The target is a toxin from Vibrionaceae: MSKYVLSTGAQTDLIDIRQYTLDKWGQVQWKGYFAELKSTMILLAENPAIGAKTLDLGDNYFRFPLKHHVIYYIQQPTQIVIVAVLGKSMSPQKHFEIIN

The starting binder is a nanobody: ELQLVESGGGLVQAGGSLTVSCAASGDTSGINIMGWSRQAPGKERELVAEIITGVGEDYADTVKGRFTISRDNAKNTLYLQMNSLKPEDTAMYYCAAQSAIGRYILVAHWGQGTQVTVSG

This is the structural model for those sequences.
Amino acid sequence: MSKYVLSTGAQTDLIDIRQYTLDKWGQVQWKGYFAELKSTMILLAENPAIGAKTLDLGDNYFRFPLKHHVIYYIQQPTQIVIVAVLGKSMSPQKHFEIIN
Amino acid sequence: ELQLVESGGGLVQAGGSLTVSCAASGDTSGINIMGWSRQAPGKERELVAEIITGVGEDYADTVKGRFTISRDNAKNTLYLQMNSLKPEDTAMYYCAAQSAIGRYILVAHWGQGTQVTVSG
């Protein structure tokens, strides 16, 4: 079982990243990048504090930048919730629902 | 309710092959991850392989190149093809699914497991 919870929004983001990567660079690049994304999500689930707090999104929202994307997540007592995987130029307020 | 039922386990000689299956029934909408975990006696449950729907699959290092995970979406059935089996692969194999009920409400589901025993 995965050590993180993947939100529906984050799943959609990953599907979009897959399609873009396949279209531009092909399957070898996508397999490599997906392995990198997966490894990073596991690392964050094991070490949630290594991300930076994202105070303008609310309590317990964190972000962790990669070369091309930023992973946004919520830290919960026993798990993390991956809420979005957005390109570095995208505004988080426009691209995922904020939980009040 | 989502239900997961594993099948296909059994006794196999080292070097042999076996396919285990996991039939998903009930409310199968919203499943975003399905996978296989295994637990040998006295050890912790470990992830073997998983598929993120629409995204891709990944494997534990100990099974890469030998095991293949696949999903038949029409039948809501998850498969694990195990080749070049070793005695160390002996374990109870559990199917697991993660489903979304709301945007951030996710529920983990587990099957009862199917025993795979590799002799020799």

The site combines the toxin's N-terminal tail and strand (Met1 to Leu6), a helical face that includes Gln11, Trp30, Phe34 and Lys38, and further strands around Val83. The nanobody's CDR2 loop lies against the helices, while CDR1 and CDR3 hydrogen-bond to the N-terminal strand. Residues are numbered sequentially along each chain, without an antibody scheme.

Every structure and effect described here is computed rather than measured. Each step mutates the current lead, meaning the best design so far, and its mutations are kept only if predicted binding improves.

What happens with I33H in CDR1 and I52Y in CDR2? Predicted affinity is lower. Ile52 originally rests against toxin Leu6 and Phe34, and Ile33 grazes that same leucine. Polar rings may suit this greasy patch poorly, but the variant cannot be placed reliably, so its contacts are unknown.

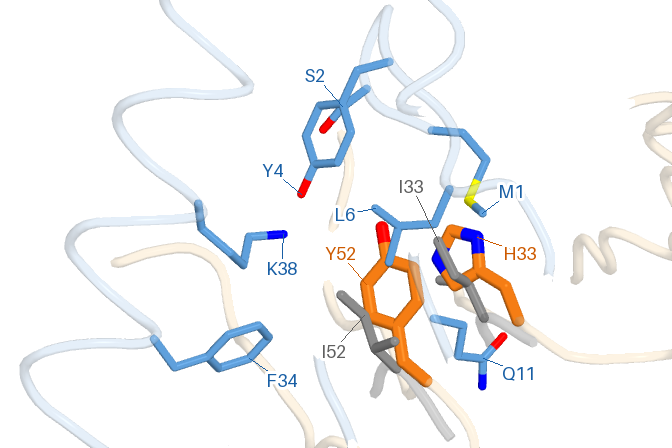
I52Y and I33H, with old side chains in gray, new ones in orange, and toxin residues including Leu6 and Phe34 in blue. Each close-up shows one of several predicted models, with close polar atoms joined by dashes; the discussion ignores those that don't recur across predictions.

How does the CDR2 pair G54Q and V55A fare? Binding is predicted to be weaker. Val55 nestles among toxin Leu14, Trp30 and Phe34, with Gly54 just reaching the toxin's Ile15 and Arg18. The new arrangement is uncertain, though alanine could underfill the hollow or glutamine could crowd its rim.

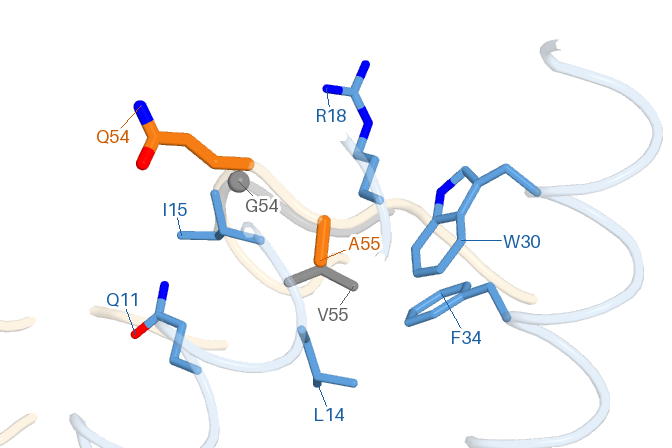
V55A and G54Q near toxin Leu14, Arg18, Trp30 and Phe34.

What about N32F in CDR1 with G56I in CDR2? This step lowers predicted affinity. Asn32 hydrogen-bonds to the backbone of toxin Leu6, which a phenylalanine side chain cannot do, and isoleucine adds bulk where Gly56 skims toxin Phe34. With no dependable structure, either could be responsible.

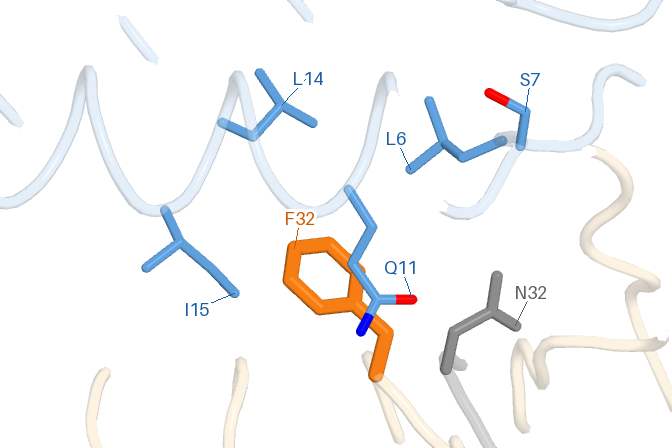
N32F beside toxin Leu6, Ser7 and Gln11.

Do G54N in CDR2 and Q98R in CDR3 make a difference? They weaken predicted binding. Gln98 lies on toxin Val5 and hydrogen-bonds to the backbone of toxin Leu6. A longer, charged arginine may not reproduce that fit, but the variant's geometry is unresolved and the lost glycine may matter too.

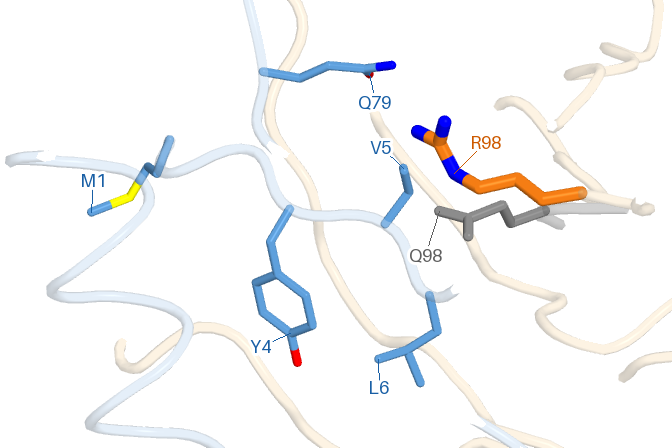
Q98R with toxin Tyr4, Val5 and Leu6.

What does E50L in CDR2 do alone? Predicted affinity falls. Glu50 forms a salt bridge with toxin Lys38, and leucine has no charge to offer. Losing that pairing is the likely cause, although leucine's own position is unclear.

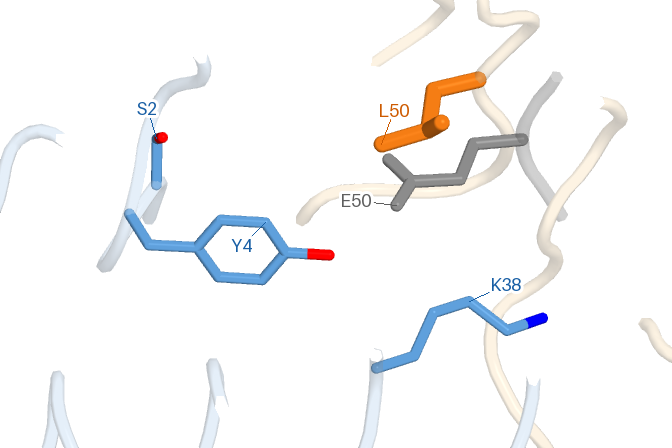
E50L near toxin Ser2, Tyr4 and Lys38.

How do V55I in CDR2 and L106P in CDR3 compare with the current lead? The pair gives weaker predicted binding and no trustworthy placement. Isoleucine enlarges the side chain facing toxin Trp30 and Phe34, while proline constrains the backbone where Leu106 meets toxin Val5. Either might disturb the fit.

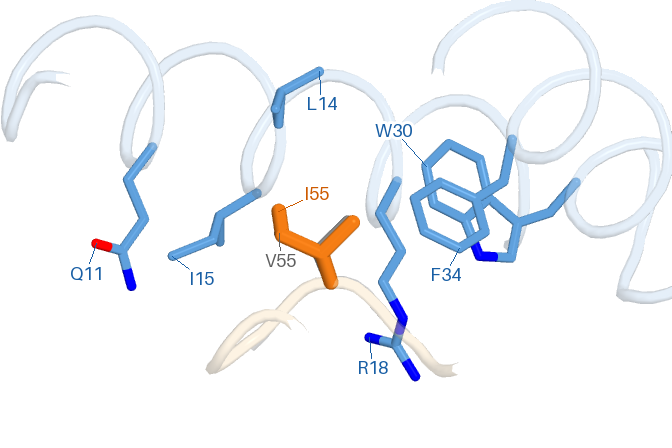
V55I among toxin Leu14, Trp30 and Phe34.

And V55L by itself? Predicted affinity is lower. Leucine is hydrophobic like valine, but longer and branched farther from the backbone. Its contacts cannot be assigned, yet the result suggests that shape matters in the hollow lined by toxin Leu14, Trp30 and Phe34.

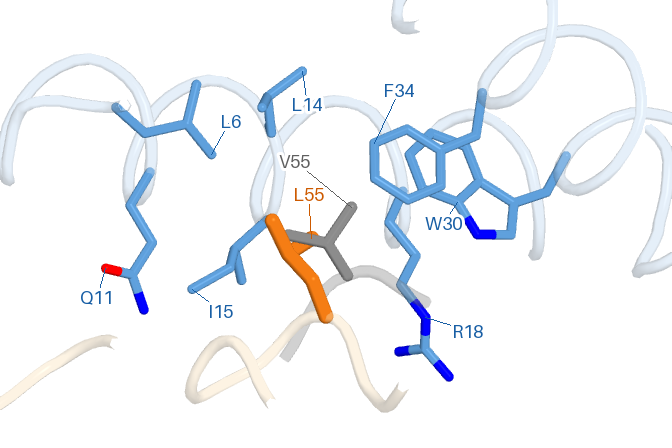
V55L with toxin Leu14, Ile15, Trp30 and Phe34.

What comes of T53I in CDR2? Predicted binding is much stronger, and this variant becomes the current lead. Both threonine and isoleucine hydrogen-bond to toxin Gln11 through their backbone, so the contacts do not explain the gain. The more hydrophobic side chain may help settle the loop.

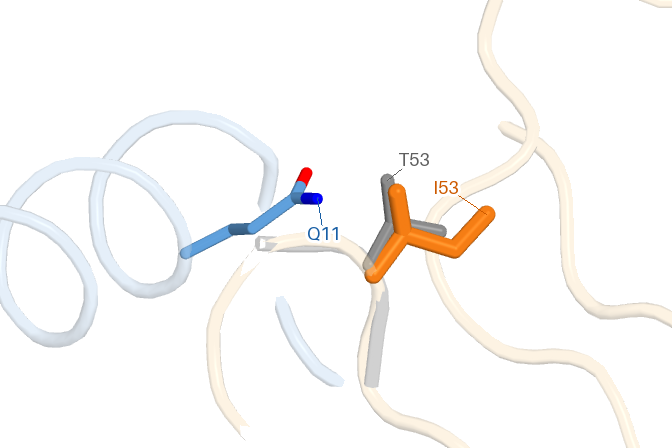
T53I next to toxin Gln11.

How does CDR2 take E50A with I52L? Predicted affinity drops sharply. In the current lead, Glu50 bonds with toxin Ser2 and Lys38, and Ile52 leans on toxin Leu6, Phe34 and Lys38. No clear complex emerges, but alanine cannot keep those polar links, and leucine may pack differently.

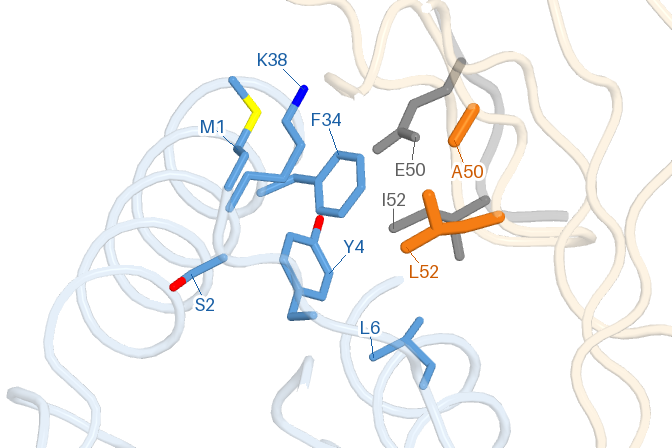
I52L and E50A near toxin Ser2, Leu6, Phe34 and Lys38.

What is the effect of N32Q in CDR1? Predicted binding is far weaker. Asn32 sits against toxin Gln11 while bonding to the toxin backbone at Leu6. Glutamine carries the same amide one carbon farther out, perhaps too far for that bond, though its placement is uncertain.

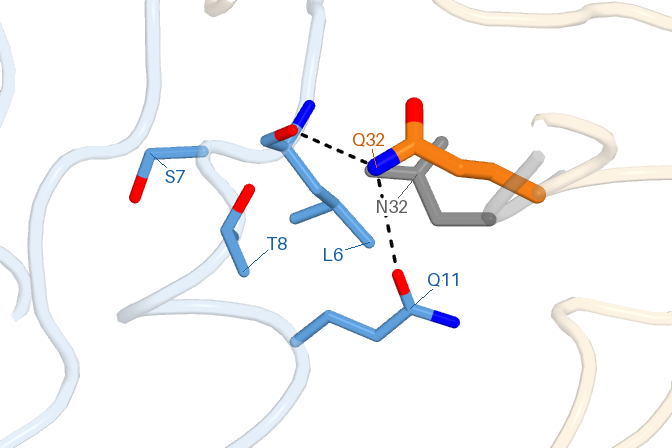
N32Q beside toxin Leu6, Thr8 and Gln11.

Where do S99K and L106V, both in CDR3, take the design? Predicted affinity is much higher, and both mutations join T53I in the current lead. Val106 keeps leucine's contact with toxin Val5 and adds a backbone hydrogen bond to toxin Gln79, while the binder's Gln98 gains one to the backbone of toxin Tyr4. Neither serine nor lysine at 99 touches the toxin steadily. The loop may be seating better, but the credit cannot be divided between the mutations.

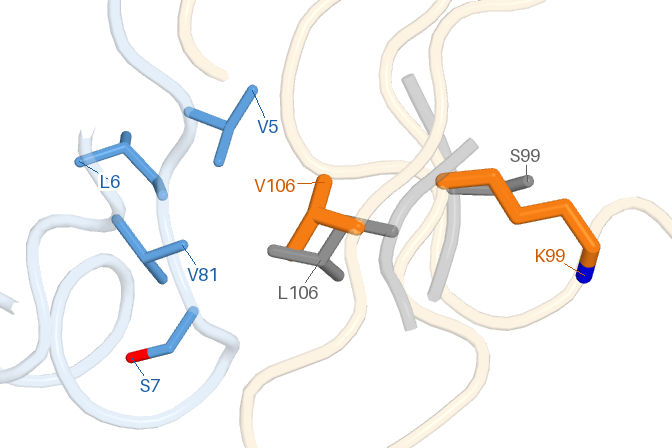
L106V and S99K with toxin Val5, Ser7 and Val81.

What if G54D and G56Y replace two CDR2 glycines? The result is far weaker predicted binding. The glycines only brush toxin Ile15, Arg18 and Phe34, so their value may lie in small size or backbone freedom. The variant's structure is too uncertain to tell.

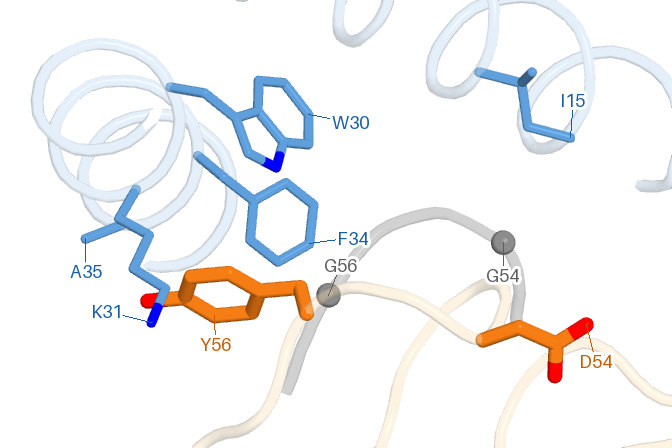
G56Y and G54D near toxin Ile15, Trp30 and Phe34.

How does CDR1 respond to N32I and I33L? Predicted affinity goes down. Ile32 touches toxin Leu6, Ser7, Thr8 and Gln11 but loses asparagine's hydrogen bond. Leu33 only grazes toxin Tyr4 and Leu6, whereas Ile33 pressed against toxin Met1 and Leu6. Elsewhere, binder Glu50 gains a hydrogen bond to toxin Tyr4 and binder Ile52 reaches toxin Lys38, apparently without making up the loss.

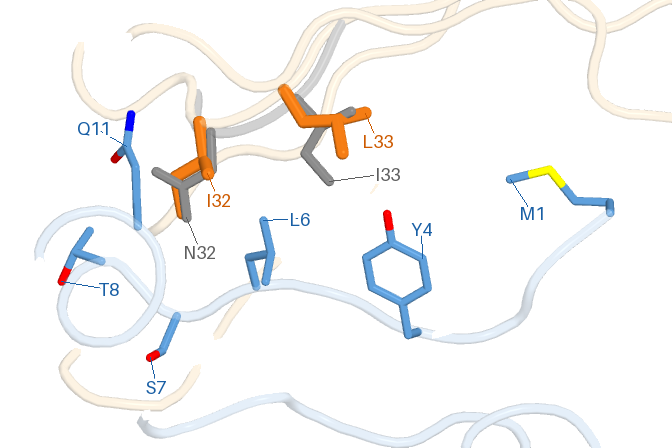
N32I and I33L alongside toxin Met1, Leu6 and Gln11.

What follows from I53M and G56R in CDR2? Predicted binding weakens greatly, and the binder's position is left in doubt. Methionine could in principle keep Ile53's backbone bond to toxin Gln11, though it is more flexible. Arginine brings bulk and charge near toxin Phe34, which may be hard to accommodate.

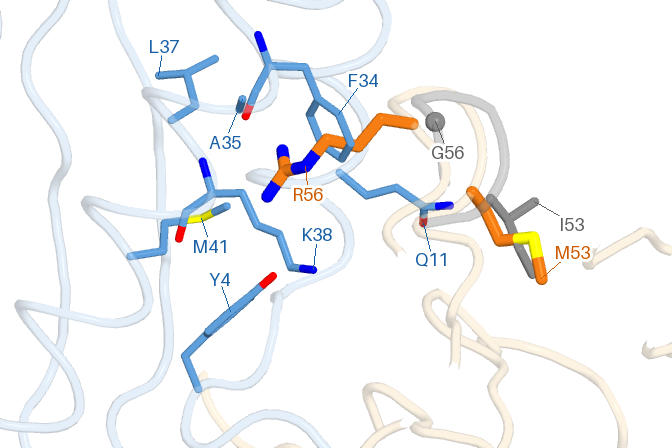
I53M and G56R, laid onto the earlier design's pose, with toxin Gln11, Phe34 and Lys38.

What about V55A with D58P in the same loop? Predicted affinity is far lower. Val55 now contacts toxin Leu14, Ile15, Trp30 and Phe34, and Asp58 forms a salt bridge with toxin Lys38. The mutations would be expected to shrink that packing and remove the bridge, though no reliable structure shows it.

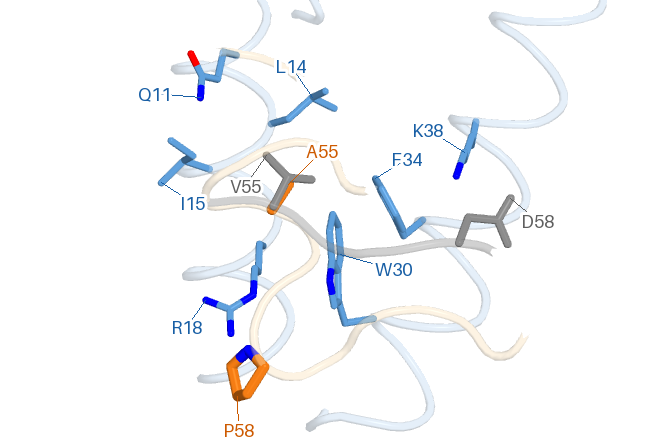
V55A and D58P near toxin Trp30, Phe34 and Lys38.

How do N32Y in CDR1 and I52M in CDR2 work out? Together they make predicted binding much weaker. Both original residues engage toxin Leu6, Asn32 by a hydrogen bond and Ile52 by packing. A large ring and a flexible chain might each disrupt this, but their contacts remain unknown.

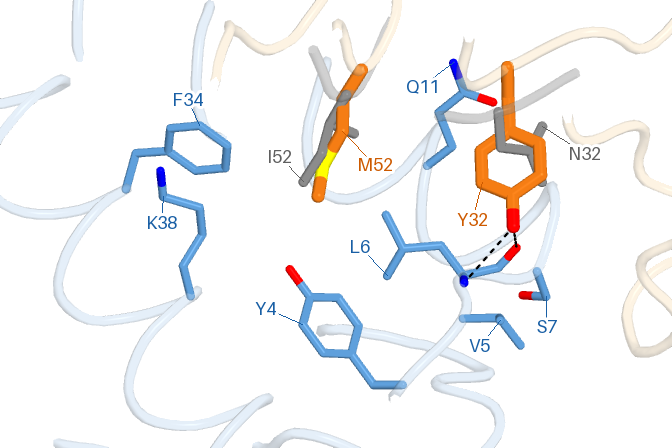
I52M and N32Y around toxin Leu6, Gln11 and Phe34.

What does V55L do in the current lead, with its altered CDR2 and CDR3? Predicted affinity falls steeply. The leucine variant again has no well-defined fit, which supports the idea that the hollow by toxin Trp30 and Phe34 prefers valine's compact shape.

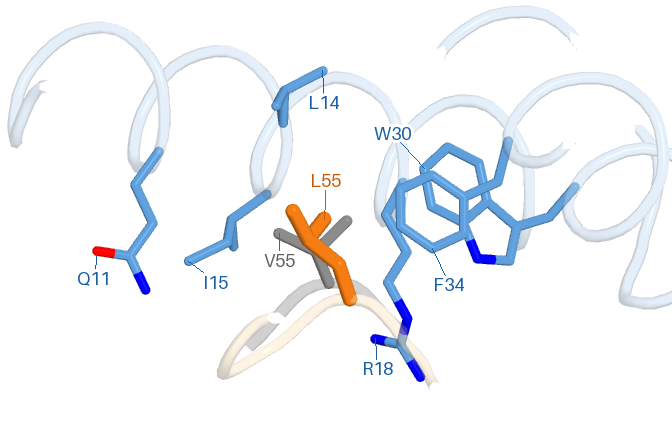
V55L amid toxin Leu14, Ile15, Trp30 and Phe34.

And N32S in CDR1 combined with V55I in CDR2? Binding is predicted to be much weaker. The shorter Ser32 loses the hydrogen bond to toxin Leu6, and binder Ile52 also slips off that residue. Ile55 retains valine's contacts and adds a backbone hydrogen bond to toxin Arg18. A looser hold on toxin Leu6 is a plausible cause, although neither mutation is tested alone.

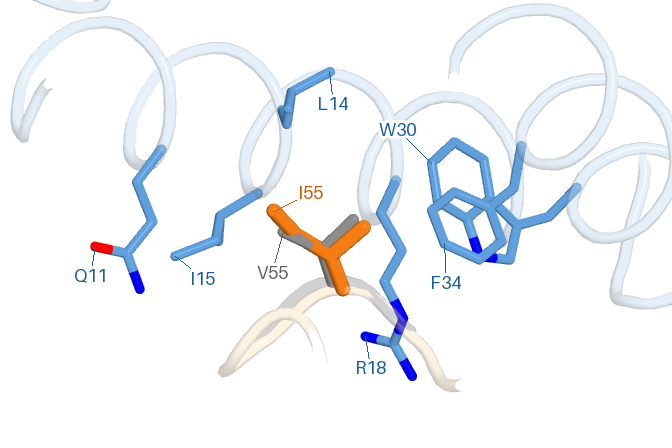
V55I with toxin Leu14, Arg18, Trp30 and Phe34.

The best design overall carries T53I, S99K and L106V. Its predicted affinity is far higher than that of the start, and its modelled interface is moderately confident.

Its sequence is: ELQLVESGGGLVQAGGSLTVSCAASGDTSGINIMGWSRQAPGKERELVAEIIIGVGEDYADTVKGRFTISRDNAKNTLYLQMNSLKPEDTAMYYCAAQKAIGRYIVVAHWGQGTQVTVSG

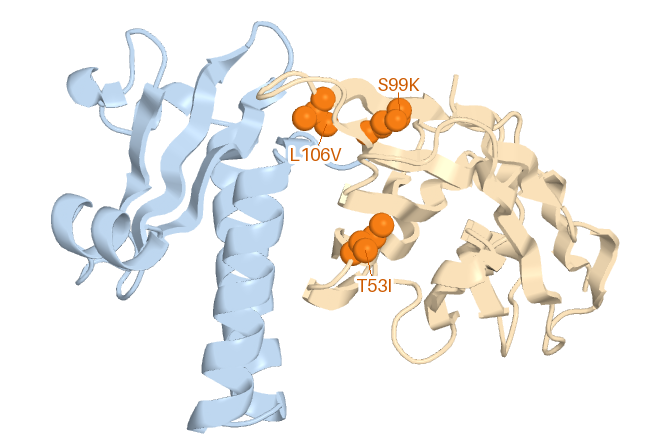
The final complex, with the toxin in pale blue, the binder in pale orange and side chains that differ from the start as orange spheres.

Against this toxin's helices, the predictions favor closely fitted hydrophobic side chains: binder Val55 among toxin Leu14, Ile15, Trp30 and Phe34, and binder Ile52 between toxin Leu6 and Phe34. They also favor isoleucine over threonine at 53 and an acidic partner for toxin Lys38, with firmer evidence for Glu50 than for Asp58.

Along the strands, the favored design uses Asn32's short amide and Gln98 to hydrogen-bond to the toxin backbone. Binder Ile33, Ala96, Gln98 and Trp110 surround toxin Met1, and binder Tyr104 covers toxin Ile74 and Val83. A compact Val106 lies on toxin Val5, its benefit seen only together with Lys99.

The predictions argue most directly against lengthening Asn32, putting leucine at 55 or making Glu50 hydrophobic. Replacing Gly54 or Gly56 also looks risky, although those mutations always come paired with another. At this site, even a chemically conservative swap can cost a great deal of predicted affinity.